Researcher: The target is an XRE family transcriptional regulator from Alphaproteobacteria.

Target sequence: MDIFARRLRERAEQLGISNAEAGRRAGLDERRYAHYANGRREPDLATLVRIAEALATSPNYLLGVTSEGEKRTSRSDLVDRLQQAAKAMPDEELRRFCIQAEAIARDIEK

Starting minibinder: SARRRAYRIALASHRSTIDKFERALAAGEPPPPVLVLFVDLDGSRPPEPRGSVRLDPAAARIFIRILRGQVAGYRRELAR

Modeller: All structures and binding effects here are model predictions, so experiments might show something different.

Researcher: The first trial is D56E. Binder Asp56 sits in a loop, resting against target Asn60 and making a backbone hydrogen bond with it. What does a longer acid do?

Modeller: It ranks higher, and this variant becomes the template for further mutations. Glu56 keeps the Asn60 contacts and also reaches target Val65, while binder Arg54 gains a backbone hydrogen bond to Asn60. The extra methylene probably helps the loop settle against the target.

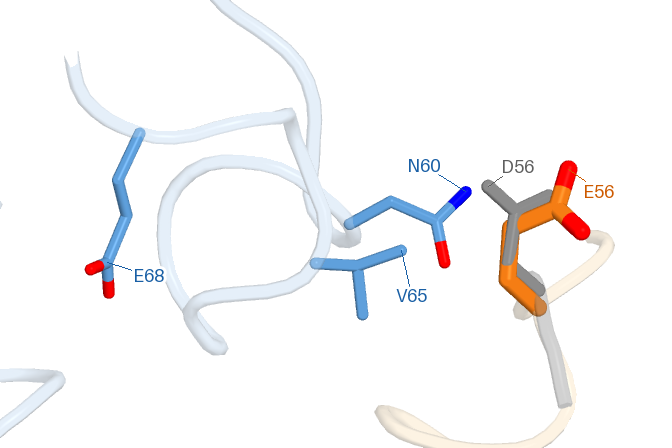
D56E, with the old side chain in gray, the new one in orange, and target Asn60, Val65 and Glu68 in blue. In every panel, a dashed line is a polar contact in that particular model; the text follows the consensus of the predictions, so the two can differ.

Researcher: In the binder's second helix, Gln70 hydrogen-bonds to the backbone of target Glu42 and Pro43. How does Q70N fare?

Modeller: It is far less likely to bind, by the model, which finds no reliable placement for it. Asparagine has the same amide on a shorter side chain, so it may be unable to reach that backbone.

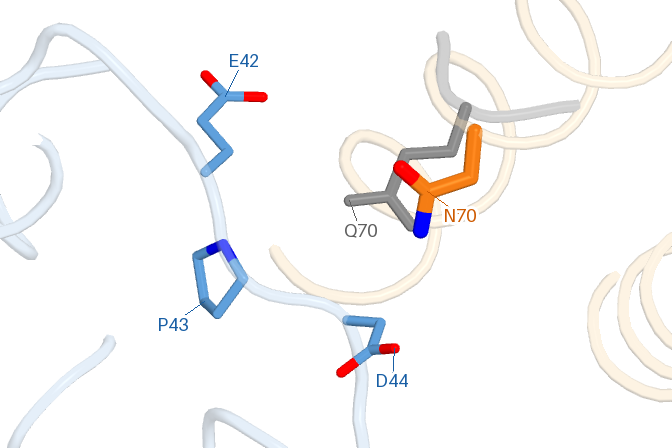
Q70N overlaid on the template's pose, with target Glu42, Pro43 and Asp44.

Researcher: What about F38E? Phe38, on the binder's first strand, lies against target Ala46 and Arg50.

Modeller: That comes out far ahead in the prediction, and the template now carries F38E/D56E. Glu38 still touches Ala46 and forms a salt bridge with target Arg50. A complementary charge seems to suit that arginine much better than an aromatic ring does.

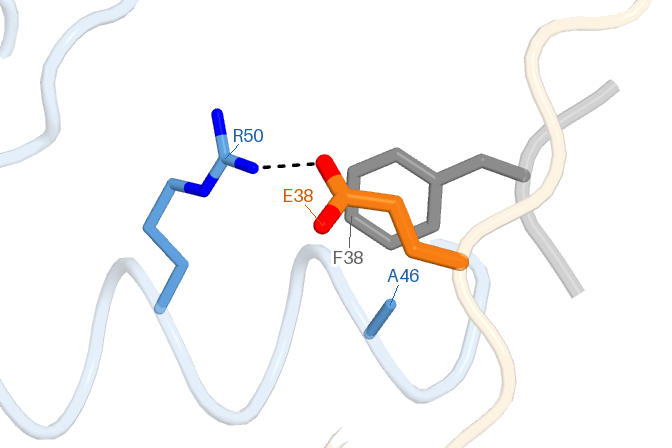
F38E beside target Ala46 and Arg50.

Researcher: Ala59, in the binder's second helix, sits against target Asn60 and Leu63. What happens with A59D?

Modeller: The mutation is computed to be highly unfavorable, and no dependable pose emerges. Aspartate plausibly crowds a tight spot and forces a charge against a hydrophobic leucine.

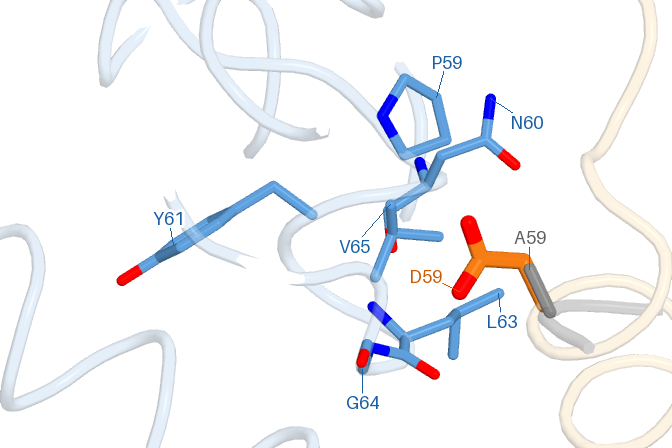
A59D overlaid on the template's pose, with target residues including Asn60, Leu63 and Val65.

Researcher: E56D restores the original loop residue, now alongside Glu38. The template's Glu56 contacts target Asn60 and Val65. How do they compare?

Modeller: Aspartate ranks lower, so Glu56 stays. Asp56 holds on to Asn60 and gains a salt bridge with target Arg72, but loses Val65. Nearby, binder Val53, Arg54 and Leu55 lose their contacts with target Pro59, Asn60 and Leu63, respectively. The new charge pair apparently cannot make up for a loop that fits less closely.

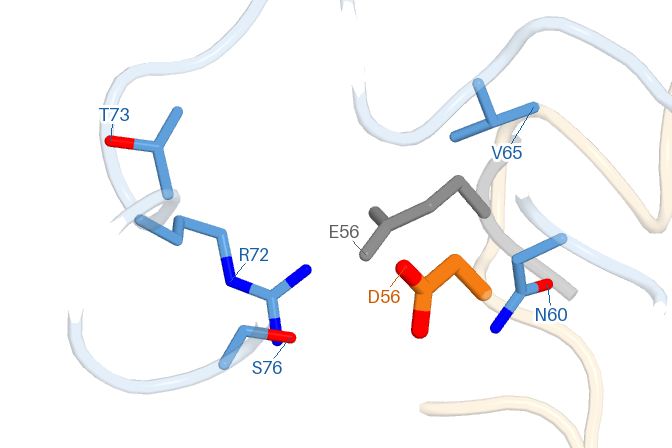
E56D with target Asn60, Val65, Arg72, Thr73 and Ser76.

Researcher: On the binder's first strand, Val36 meets target Leu45, Ala46 and Val49. What does V36I do?

Modeller: It ranks about the same, and the template keeps valine. Ile36 touches the same residues, which suggests that this hydrophobic patch has room for another carbon but gains nothing from it.

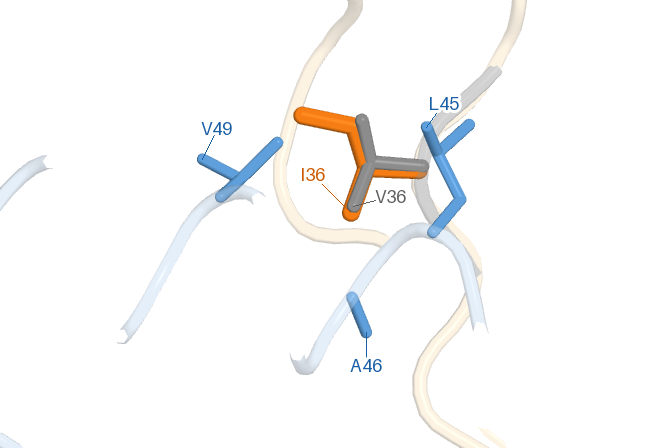
V36I with target Leu45, Ala46 and Val49.

Researcher: Binder Phe63, in the second helix, nestles among target Asp44, Leu45, Leu48 and Leu63. How does F63Y turn out?

Modeller: It comes out far behind in the prediction. Tyr63 retains the leucine contacts and hydrogen-bonds to the backbone of Leu45, but loses Asp44, and binder Val53 parts from target Val49. Fitting a hydroxyl into this largely nonpolar site may cost more, in shed water and disturbed packing, than the bond returns.

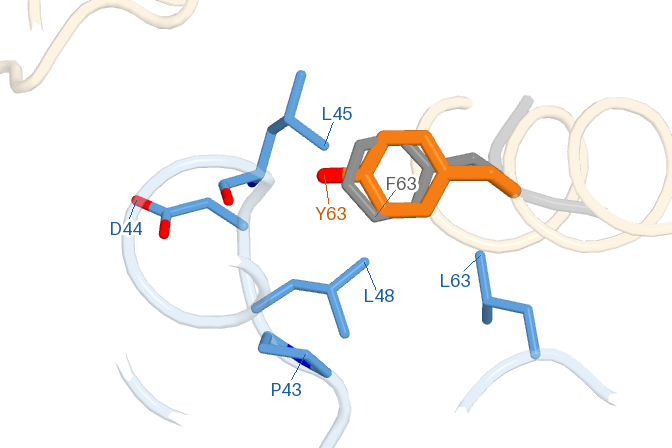
F63Y among target Pro43, Asp44, Leu45, Leu48 and Leu63.

Researcher: And V53F? Val53, on the binder's second strand, touches target Leu45, Val49 and Pro59.

Modeller: By the model, that variant is much less likely to bind, and its position on the target is uncertain. Both residues are hydrophobic, so the likely problem is a ring too large for the space valine fills.

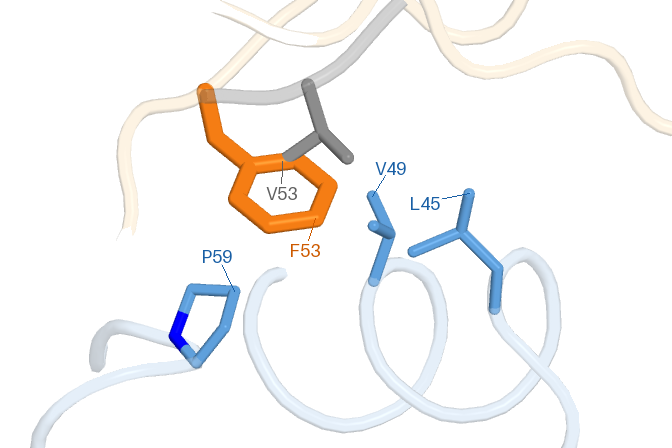
V53F with target Leu45, Val49 and Pro59.

Researcher: Leu35, on the binder's first strand, only grazes target Leu45. What is the effect of L35S?

Modeller: It is computed to be roughly neutral and is not carried forward. Ser35 has equally little contact with Leu45, while binder Ile66 picks up target Met1. The side chain at position 35 seems to contribute little to the interface.

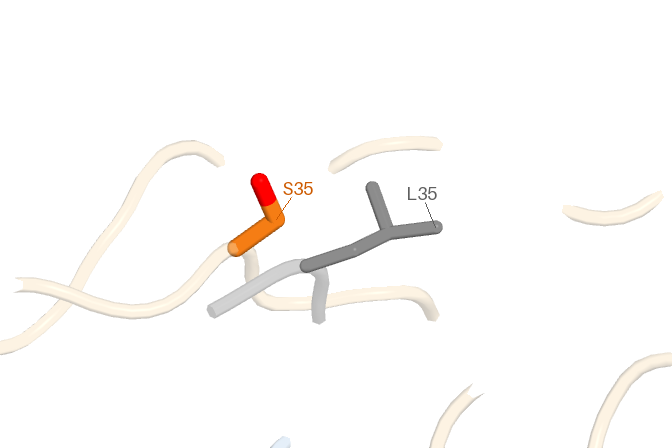
L35S, with no target residue near enough to be drawn.

Researcher: A59G removes the binder methyl group that meets target Asn60 and Leu63. Where does it rank?

Modeller: Far lower. Gly59 only skims target Leu63 and Val65. Binder Val36, Ile62 and Gln70 lose their contacts with target Leu45, Leu63 and Pro43, respectively, although others appear, including a salt bridge from binder Arg50 to target Glu53. The methyl probably helps seat the helix, which flexible glycine may also destabilize.

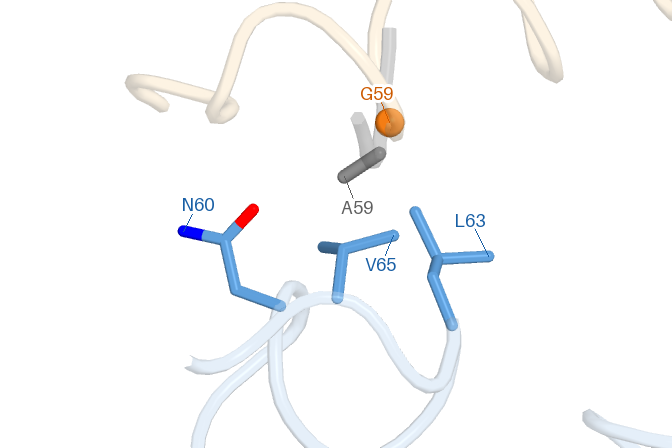
A59G with target Asn60, Leu63 and Val65.

Researcher: Q70E puts an acid in place of the binder amide that bonds to the backbone of target Glu42 and Pro43. What is predicted?

Modeller: The change is computed to be very unfavorable. Glu70 lacks those bonds and merely brushes target Asp44. Among other rearrangements, binder Leu55 and Ile62 come away from target Leu63. Glutamate has the same reach, but its carboxylate cannot donate a hydrogen bond to a backbone carbonyl, and the target's nearby acids may repel it.

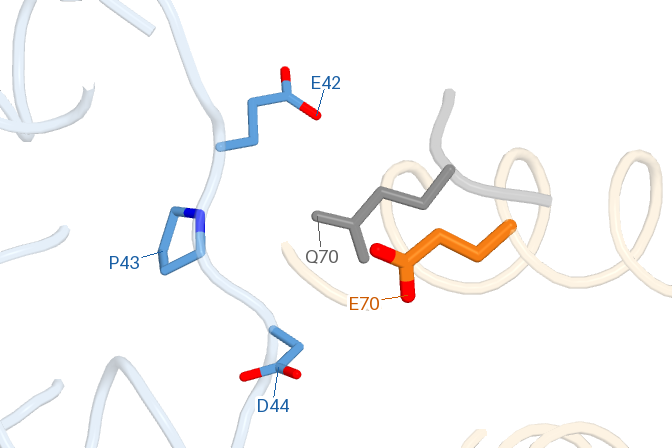
Q70E with target Glu42, Pro43 and Asp44.

Researcher: Arg54, in the binder's loop, makes a backbone hydrogen bond to target Asn60 and a salt bridge with target Asp80. What about R54K?

Modeller: It comes out about level in the prediction, so arginine stays. Lys54 keeps the backbone bond without the salt bridge, and binder Gln70 gains contact with target Asp44. This suggests that the Asp80 pairing is dispensable.

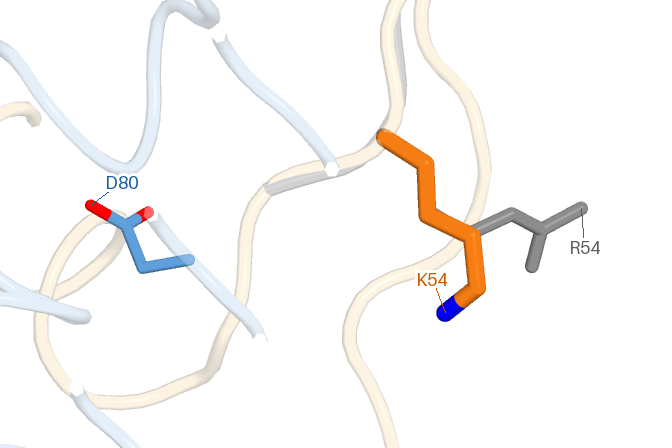
R54K with target Asp80.

Researcher: How does E56Y do, putting a ring where binder Glu56 lies along target Asn60 and Val65?

Modeller: It is less likely to bind, by the model. Tyr56 keeps those contacts and adds target Thr66 and Ser67. Binder Ala58 and Ala59 also reach Val65, though binder Leu55 loses target Leu63. The contacts do not clearly explain the drop; perhaps a rigid ring suits this loop less well than a flexible chain.

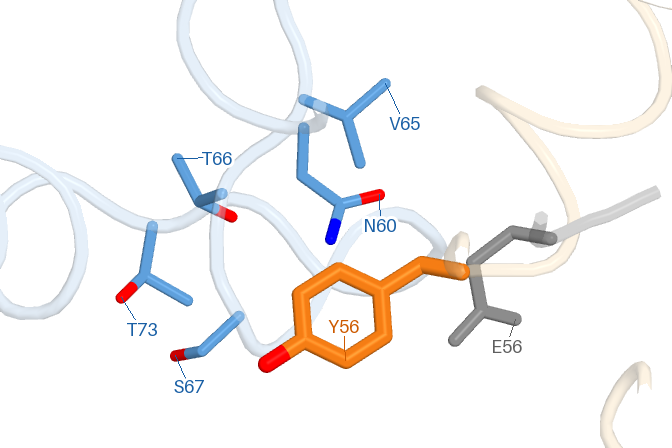
E56Y with target Asn60, Val65, Thr66, Ser67 and Thr73.

Researcher: E56M removes the charge at that same binder position, next to target Asn60 and Val65. How does it compare?

Modeller: Its rank is essentially unchanged, and the template retains Glu56. Met56 preserves the existing contacts and extends to target Gly69, Glu70 and Thr73, with no evident benefit. I infer that a long, flexible side chain matters more here than a negative charge.

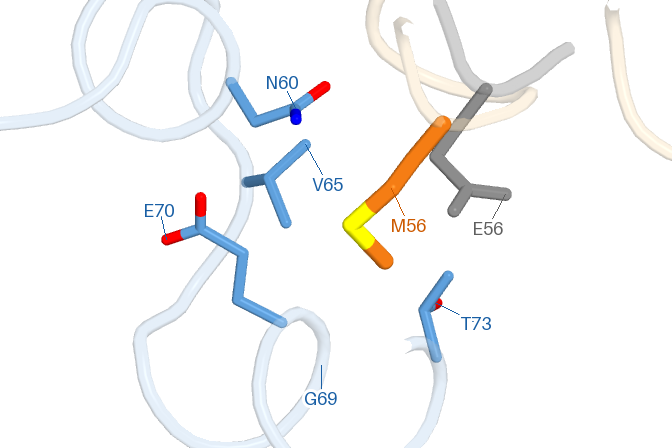
E56M with target Asn60, Val65, Gly69, Glu70 and Thr73.

Researcher: With Q70I, a hydrophobic residue replaces the binder glutamine bonded to the backbone of target Glu42 and Pro43. What follows?

Modeller: The variant ranks far below the template. Ile70 rests on target Asp44, and the binder shifts on the target. Isoleucine's side chain cannot form hydrogen bonds, so this part of the helix probably loses its anchor.

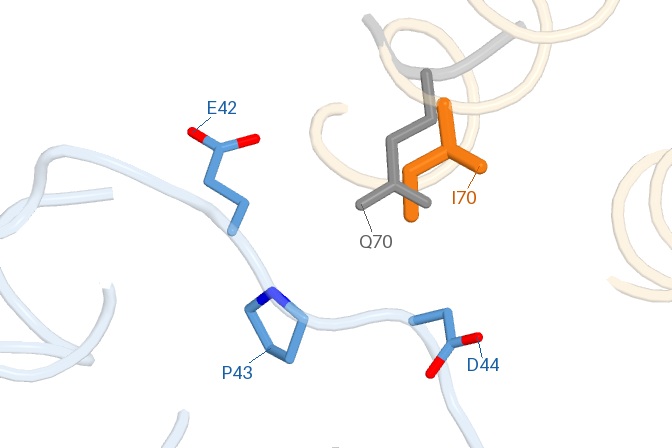
Q70I with target Glu42, Pro43 and Asp44.

Researcher: What does E56T do where binder Glu56 touches target Asn60 and Val65?

Modeller: In the prediction, it comes out a long way behind. Thr56 maintains the Asn60 contacts but misses Val65. Binder Ile62 also loses target Leu63, while binder Ile66 gains target Met1. Threonine is short, like aspartate, and its branching next to the backbone may additionally strain the loop.

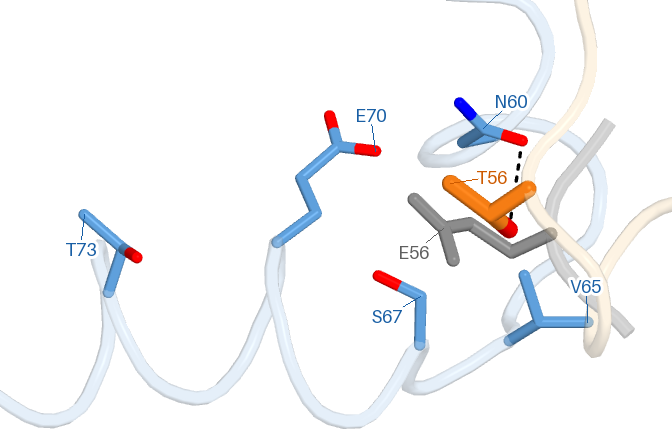
E56T with target Asn60, Val65, Ser67, Glu70 and Thr73.

Researcher: And E56G? Binder Glu56 lies against target Asn60 and Val65, and its hydrogen bond to Asn60 uses the backbone.

Modeller: Glycine is computed to be strongly unfavorable, with no trustworthy pose to inspect. It could in principle make that bond, so the likely causes are the missing side-chain packing and a floppier loop.

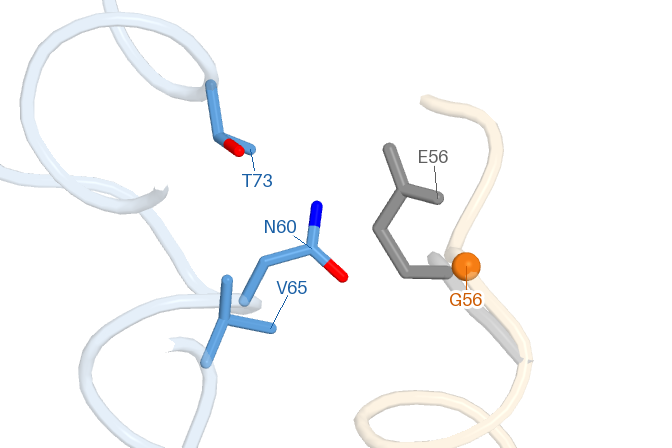
E56G overlaid on the template's pose, with target Asn60, Val65 and Thr73.

Researcher: A59I enlarges the binder's nonpolar side chain facing target Asn60 and Leu63. How does that fare?

Modeller: It ranks much lower, and the model cannot settle on a bound arrangement. Together with aspartate and glycine, this points to a snug site that needs a methyl group and has little room for more.

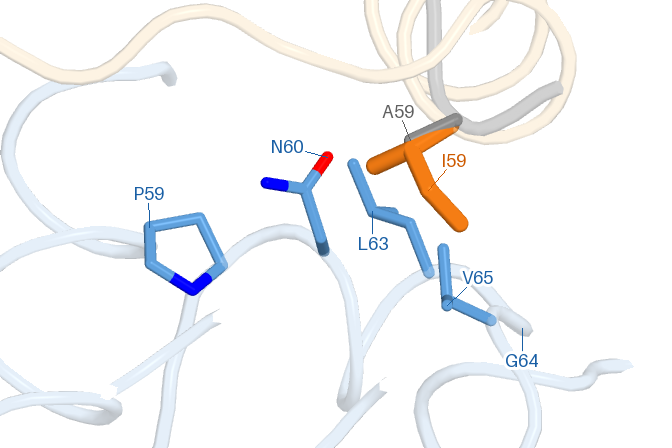
A59I overlaid on the template's pose, with target Pro59, Asn60, Leu63, Gly64 and Val65.

Researcher: What happens with V53K, where binder Val53 meets target Leu45, Val49 and Pro59?

Modeller: Binding becomes far less likely, by the model, and no convincing complex is predicted. Lysine would bring a long, charged side chain into a hydrophobic patch. As with phenylalanine, it may simply not fit, and burying its charge would add to the cost.

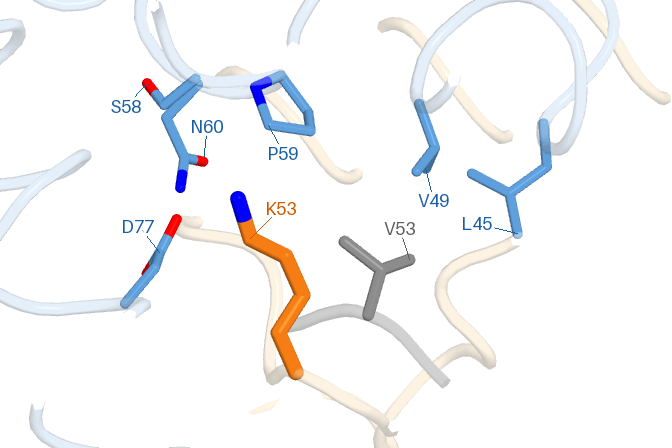
V53K with target residues including Leu45, Val49 and Pro59.

Researcher: Which design is best overall?

Modeller: The template carrying F38E/D56E, which ranks far higher than the starting design and has a confidently predicted interface.

Final sequence: SARRRAYRIALASHRSTIDKFERALAAGEPPPPVLVLEVDLDGSRPPEPRGSVRLEPAAARIFIRILRGQVAGYRRELAR

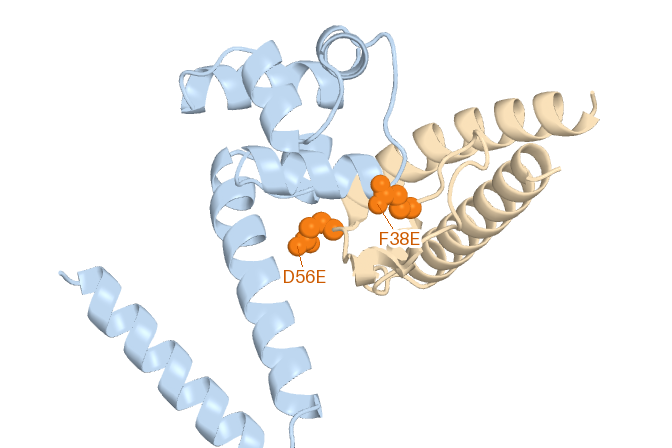
The whole final complex, with the target in pale blue, the binder in pale orange, and binder Glu38 and Glu56 as orange spheres.

Researcher: So what does this target want from a binder?

Modeller: The predictions favor closely fitted nonpolar side chains over target Leu45, Leu48, Val49 and Leu63. On the binder, that means compact Val53, small Ala59, Phe63 without a hydroxyl, and valine or isoleucine at 36. Binder Leu55, Ile62 and Ile66 also make contact, but no trial tests them.

Around that core, they favor binder Glu38 opposite target Arg50, and binder Gln70, whose amide can reach the backbone of target Glu42 and Pro43. Binder position 56 does best with a long, flexible residue, glutamate or methionine, lying along target Asn60 and Val65. Binder positions 35 and 54 tolerate serine and lysine, respectively.

The model disfavors bulk or charge at binder positions 53 and 59, glycine at 59, short or aromatic residues at 56, and a shorter, acidic or nonpolar residue at 70. An added hydrogen bond or salt bridge is not enough to improve the prediction when the surrounding fit suffers.